Biochemist: A methionine lies in the middle of a helical site on our target, a TraR/DksA family transcriptional regulator from Aeromonas.

The target sequence is MMSSYSISKSQREQISQVLKERILSGQKKVAEIRASLTQRSESVEDNELASRAEEQSLLVVEIRRLNEDVNRCMIALRRGDEIGYCDSCGDDVAFERLSINPAAIRCVSCETLEGYRAKHYRAA

The starting minibinder is MEAFLEAVDESDGDDEELEEIAIDFMNALMAEAIADGEVTLEELDEMLDQWFEFIDEAERRLRRRRRR

In silico complex, binder last:
């Protein structure tokens, strides 16, 4: 048999730890941004309203981005012993790919197909 | 947790709606923990267990609806 491309148990634990750290960091950032929005709303002046509205919009977008990233990390972490295997086809997910994106749950081929389906088949 | 599971039951099974509900539950768990101070890794593990249990139950409920 050719050498395995599967991640080792040690590598899986490494990825799991990274995921936990990203979840915690992301949630702390969200809490900080929300606290900032509360403080800014208390000190609004007429001549600053347009500038503050644009700044608040950017912060809301950042909160959404962070929440989505945290959710992806939580989904990946939930997989447990399945980390390192594609959720769609079961093929190996290389440690190199997980090192760059620990929240990846699909191999490159299946991820490409999922992006295509999302663009062409998603219906409300 | 029960309110969030009820929201899953009332949903149309839309992936975006289900993801939104899951994020909302996660935020509720974290807001409670952050209010008491910094969250330790041990506290995070406990909250993740609750979140994982929610996802398992939500999937079980959706699977039953698909079979019928």
């Amino acid at each position: 048999m050719m050498s395995s491309y599967s991640i080792s148990k040690s590598q899986r634990e490494q990825i799991s730890q990274v995921l936990k750290e990203r979840i915690l960091s992301g949630q702390k950032k969200v809490a900080e941004i929300r606290a900032s929005l509360t403080q800014r709303s208390e000190s609004v002046e007429d001549n600053e309203l347009a500038s503050r509205a644009e700044e608040q919009s950017l912060l809301v977008v950042e909160i959404r981005r962070l929440n989505e990233d945290v959710n992806r990390c939580m989904i990946a972490l939930r997989r447990g012993d399945e980390i390192g295997y594609c959720d769609s086809c079961g093929d190996d997910v290389a440690f190199e790919r997980l090192s760059i994106n620990p929240a990846a749950i699909r191999c490159v081929s299946c991820e490409t197909l999922e992006g295509y389906r999302a663009k062409h088949y998603r219906a409300a | 947790m029960e309110a969030f599971l009820e929201a899953v039951d009332e949903s149309d099974g839309d992936d975006e709606e289900l993801e939104e509900i899951a994020i909302d539950f996660m935020n509720a768990l974290m807001a409670e923990a952050i209010a008491d101070g910094e969250v330790t890794l041990e506290e995070l593990d406990e909250m993740l267990d609750q979140w994982f249990e929610f996802i398992d139950e939500a999937e079980r409920r959706l699977r039953r609806r698909r079979r019928r």

How do they meet?

Structural biologist: That methionine, target Met74, touches binder Met26, Leu48 and Trp51. The binder's second and third helices cover the site, and its acidic residues pair with target Lys20 and Arg78. All structures and outcomes here come from prediction rather than measurement, so real binding may differ.

Biochemist: What do the binder mutations M26F and I34R do?

Structural biologist: They are predicted to improve binding, and become part of the working design. In the second helix, Phe26 keeps methionine's contacts with target Val70 and Met74 and also reaches target Ile23 and Gln27. Arg34 still touches target Ala31 and adds a hydrogen bond to the target's Gln27 backbone. Either could account for the gain.

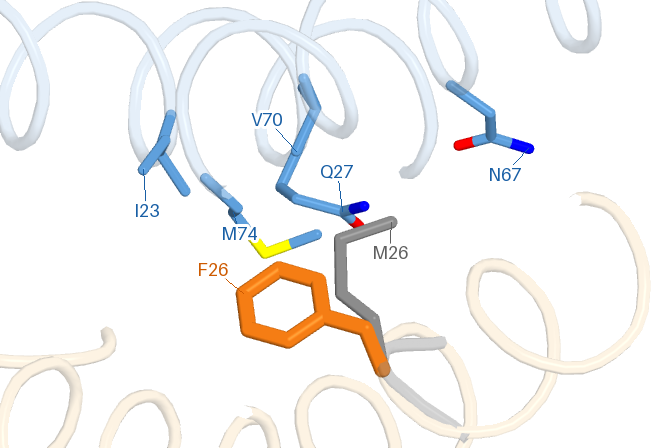
M26F beside target Ile23, Gln27, Val70 and Met74, with the old side chain gray, the new one orange and target residues blue. The close-ups each come from a single predicted structure, whose polar contacts are dashed; the description keeps to bonds found in a majority of the models.

Biochemist: How about D15L, R34W and L41K?

Structural biologist: Predicted affinity is essentially unchanged, so the working design stands. Trp34 spreads over target Leu24, Gln27, Lys28 and Ala31, Lys41 forms a salt bridge with target Glu21, and Leu15 makes no lasting contact. However, binder Phe26 loses target Ile23 and Gln27, so gains and losses may cancel.

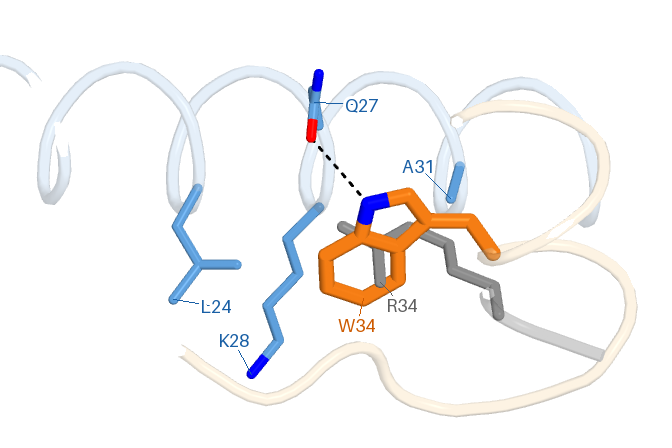
R34W with target Leu24, Gln27, Lys28 and Ala31.

Biochemist: And N27A, R34A and D56M?

Structural biologist: The modelled interface deteriorates sharply, leaving no reliable placement for the binder. Binder Asn27 and Arg34 had hydrogen-bonded to target Gln27, and Asp56 had paired with target Arg78. The new side chains can do neither, though no single loss can be blamed.

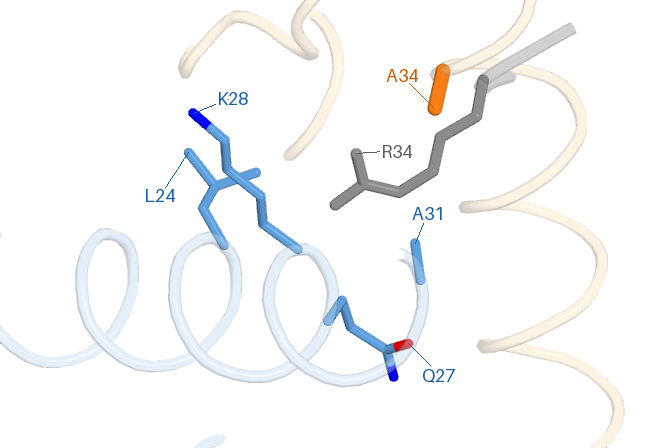
R34A near target Leu24, Gln27, Lys28 and Ala31.

Biochemist: What happens with I23F, V39P and L41M?

Structural biologist: The modelled interaction gets stronger, and all three are kept. Binder Ile23 lay against target Asn67, Glu68 and Asn71; Phe23 gives up Glu68 but reaches Val70 and Met74, nonpolar partners that suit a ring. Met41, in the third helix, extends from target Leu24 to Lys20 and Glu21. Pro39, in the loop, only grazes target Leu24.

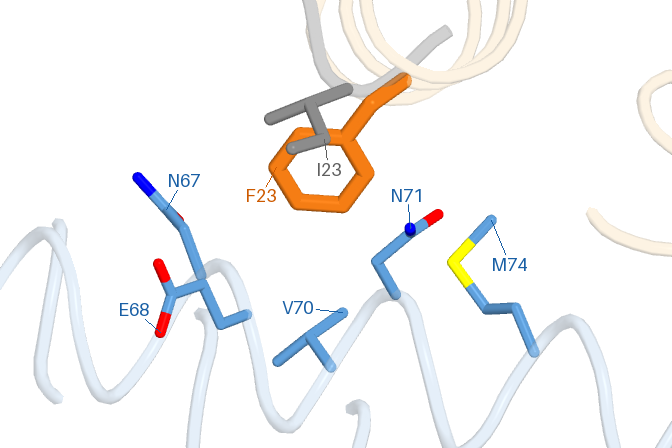
I23F among target Asn67, Glu68, Val70, Asn71 and Met74.

Biochemist: Then E19M, L44D and L48V?

Structural biologist: Predicted affinity is much lower, and the binder's position becomes uncertain. Binder Leu44 had nestled against target Lys20, Ile23 and Leu24, where aspartate would probably bury a charge. Val48 may be too short to replace leucine against target Leu77, and Met19 cannot make glutamate's hydrogen bond to target Asn71.

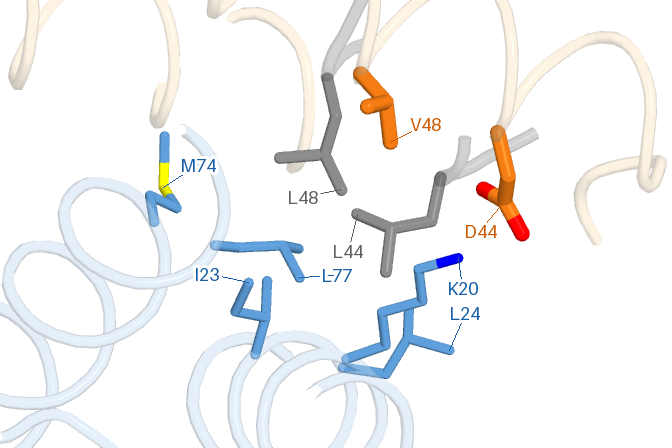
L44D and L48V laid onto the earlier design's pose, near target Lys20, Ile23, Leu24, Met74 and Leu77.

Biochemist: What about W51R with I55P?

Structural biologist: That pair is predicted to impair binding severely, and no convincing complex emerges. Binder Trp51 had covered target Met74, and Ile55 had leaned on target Arg78. Arginine brings positive charge near Arg78, while proline probably disrupts the third helix.

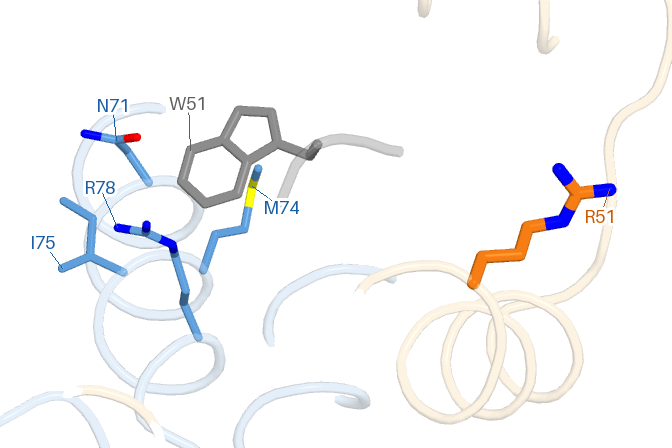
W51R laid onto the earlier design's pose, near target Asn71, Met74, Ile75 and Arg78.

Biochemist: How do F26Y, E38G and L48Q fare?

Structural biologist: The modelled interaction gets far weaker, with no trustworthy arrangement. Tyr26 and Gln48 put polar groups where nonpolar side chains met target Ile23, Met74 and Leu77, and such groups are costly to bury without partners. Gly38 also removes the loop side chain that touched target Lys28.

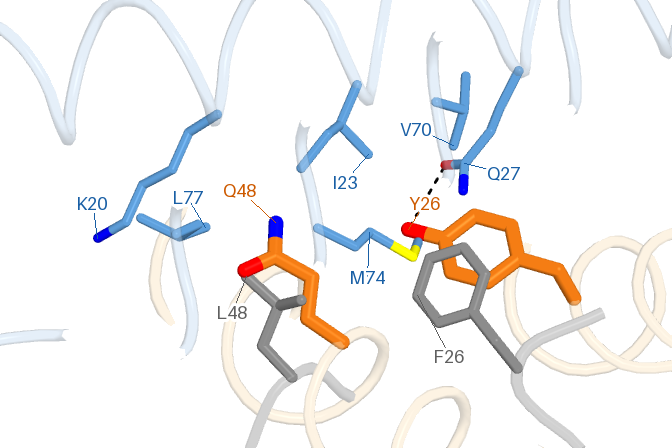
F26Y and L48Q with target Lys20, Ile23, Gln27, Val70, Met74 and Leu77.

Biochemist: And F26H, F52I and D56S?

Structural biologist: Predicted affinity drops steeply, and the binder finds no dependable position. His26 offers a smaller, more polar ring to target Ile23 and Met74. Ile52 replaces the ring that lay across target Leu77 and Arg78, and Ser56 cannot keep the salt bridge to Arg78. Any of these could contribute.

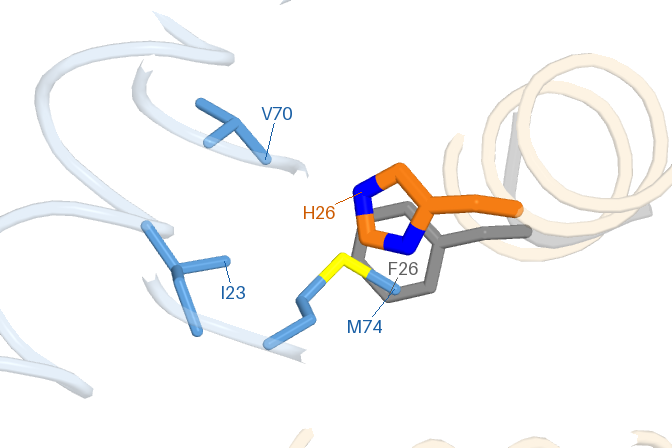
F26H laid onto the earlier design's pose, beside target Ile23, Val70 and Met74.

Biochemist: What does a round with F23I and F26M show?

Structural biologist: The modelled interface deteriorates, so the phenylalanines stay. Back at its starting residue, binder position 23 keeps target Asn67 and Asn71 but loses Val70 and Met74. Met26 touches target Val70 and Met74 but misses target Ile23. This supports the rings as a pair, without ranking them.

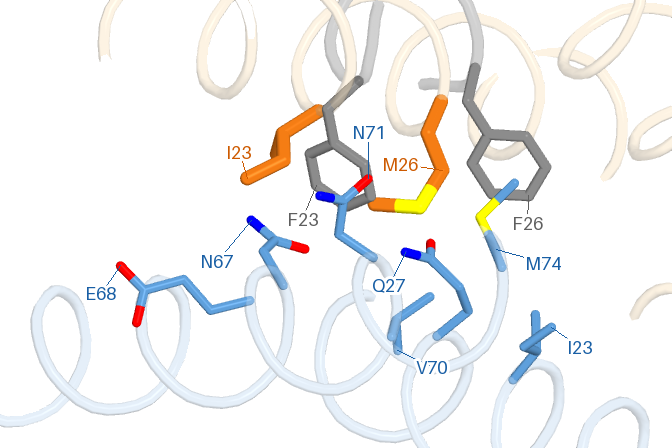
F23I and F26M with target Ile23, Gln27, Asn67, Val70, Asn71 and Met74.

Biochemist: How about D24A, L29M, I55M and E59D?

Structural biologist: Predicted affinity is higher, and all four join the working design. Met55 rests on target Arg78 as isoleucine did, and Asp59 preserves the salt bridge there. Binder positions 24 and 29 have no consistent target contact before or after. The contacts don't explain this gain.

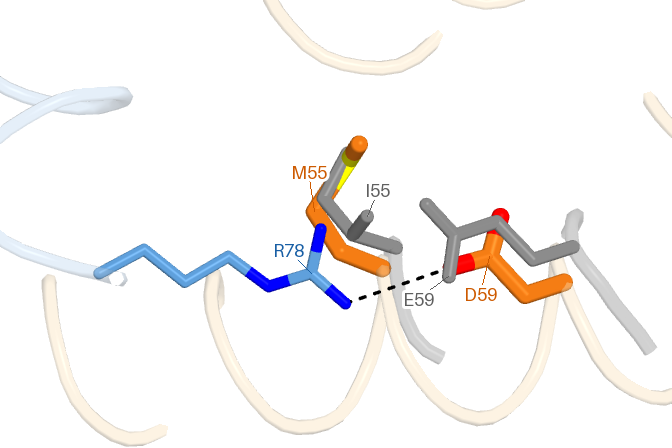
I55M and E59D around target Arg78.

Biochemist: And E19M, R34K and W51Y?

Structural biologist: They are predicted to impair binding and are dropped. Met19 picks up target Ile75, but Lys34 trades arginine's contacts with target Lys28 and Ala31 for a hydrogen bond to the target's Gln27 backbone. Tyr51 keeps target Met74 without reaching Arg78 as tryptophan did. The reduced coverage may outweigh the additions.

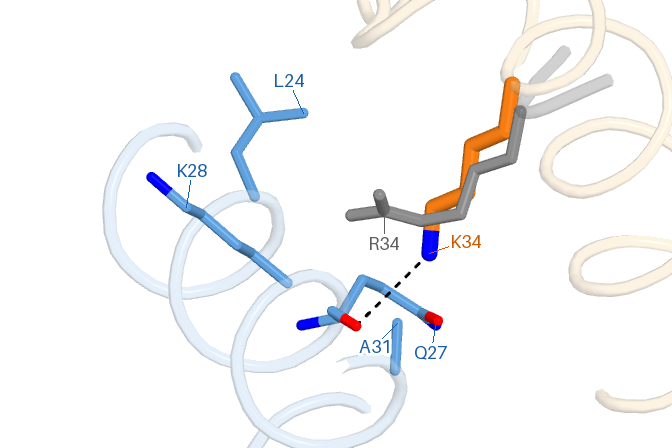
R34K near target Leu24, Gln27, Lys28 and Ala31.

Biochemist: What happens with F23L and F26L?

Structural biologist: The modelled interaction gets much weaker. Leu23 retains only target Asn67, losing Val70, Asn71 and Met74. Leu26 retains only target Met74, losing Ile23 and Gln27. Being hydrophobic is apparently not enough; the size and flat shape of the rings seem to matter.

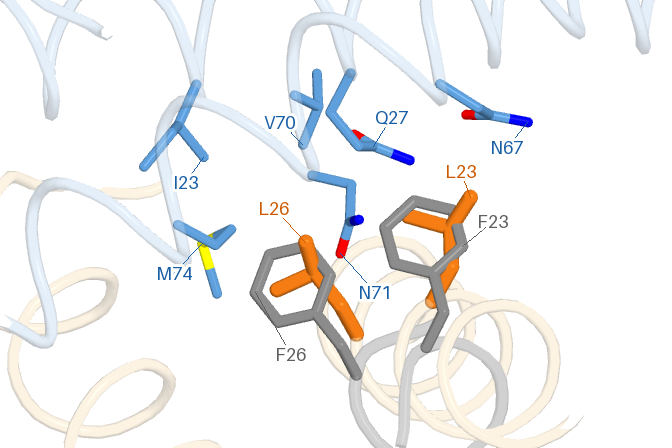
F23L and F26L with target Ile23, Gln27, Asn67, Val70, Asn71 and Met74.

Biochemist: And F23H with N27K?

Structural biologist: Predicted affinity is lower. His23 touches only target Asn67, leaving the nonpolar patch that phenylalanine reached. Binder Lys27 loses asparagine's hydrogen bond to target Gln27 and sits near the target's own Arg34, where the positive charges probably repel.

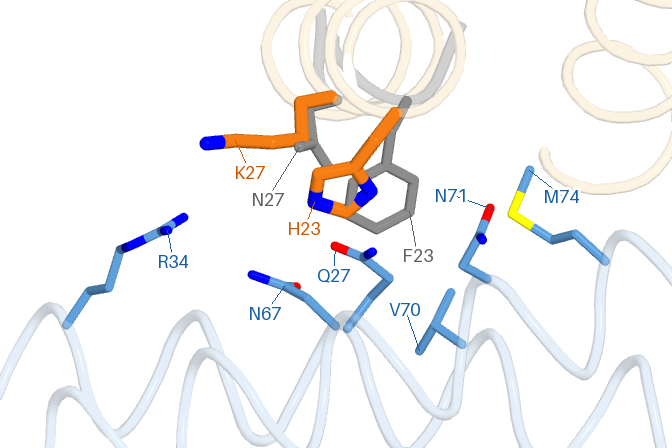
F23H and N27K with target Gln27, Arg34, Asn67, Val70, Asn71 and Met74.

Biochemist: What about N27S alone?

Structural biologist: The modelled interface improves, and serine is carried forward. Binder Ser27 makes no lasting target contact, so the hydrogen bond to target Gln27 appears dispensable. Binder Met41 regains target Leu24 while binder Arg34 loses target Lys28. The gain belongs to this mutation, but those shifts don't clearly explain it.

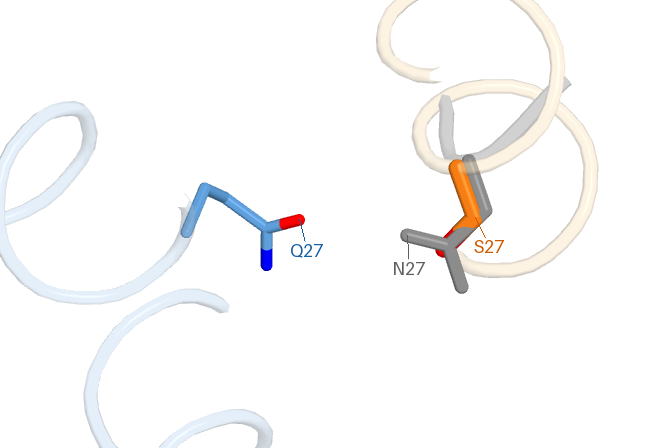
N27S beside target Gln27.

Biochemist: How do F23Y, E38S, L44N and D45P fare?

Structural biologist: They are predicted to impair binding greatly, with no credible docking. Tyr23 adds a hydroxyl near target Val70 and Met74, and Ser38 shortens the side chain that met target Lys28. Asn44 puts a polar group against target Ile23 and Leu24. Pro45 removes the salt bridge to target Lys20 and may distort the helix.

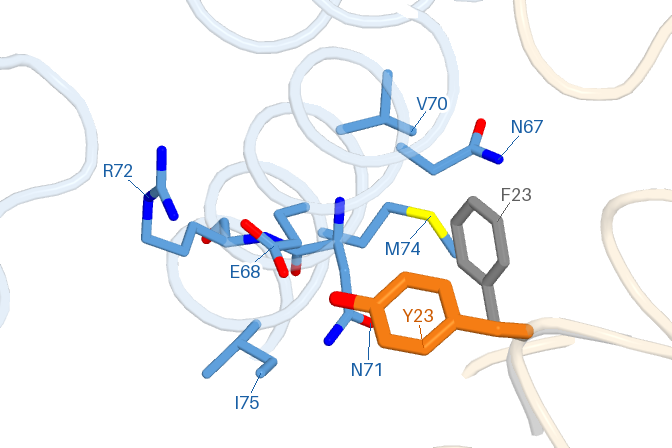
F23Y laid onto the earlier design's pose, near target Asn67, Val70, Asn71 and Met74.

Biochemist: And A28E, R63A and R68Q?

Structural biologist: The modelled interaction gets stronger, and all three are kept. None of these binder positions steadily touches the target, before or after, so contacts offer no explanation. The binder does become more negative, which might suit a site bearing target Lys20, Lys28 and Arg78.

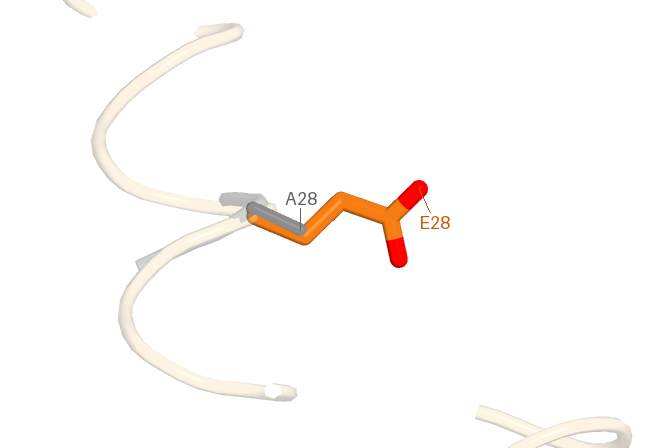
A28E, with no target residue close enough to be drawn.

Biochemist: Which design comes out best overall?

Structural biologist: That one, with a confidently modelled interface and far higher predicted affinity than the start.

Its sequence is MEAFLEAVDESDGDDEELEEIAFAFFSEMMAEARADGEPTMEELDEMLDQWFEFMDEADRRLARRRRQ

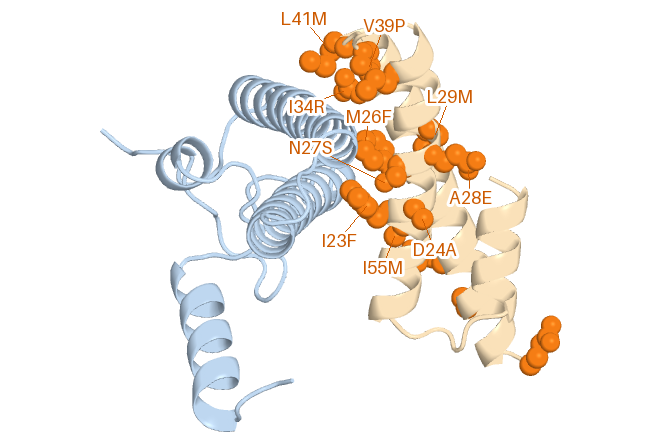
The whole final complex, with the target pale blue, the binder pale orange and side chains that differ from the start as orange spheres.

Biochemist: So what does this target want from a binder?

Structural biologist: The predictions favor a nonpolar core around target Met74. Phenylalanines at binder positions 23 and 26 cover it and reach target Val70 and Ile23. Binder Leu48 and Trp51 also meet Met74, Phe52 covers target Leu77, and Met41 and Leu44 lie against target Lys20 and Leu24.

At the edges, they favor acids facing the target's basic residues: binder Asp45 at Lys20, and Asp56 and Asp59 at Arg78, where binder Met55 also rests. Binder Arg34 suits the edge by target Ala31, though a variant with tryptophan does about as well, and serine is preferred to asparagine at binder position 27.

They disfavor smaller or more polar side chains in the core, prolines within the third helix, and positive charge near target Arg34 or Arg78. Most of that evidence comes from combined mutations, so the overall pattern is firmer than the case for any one residue.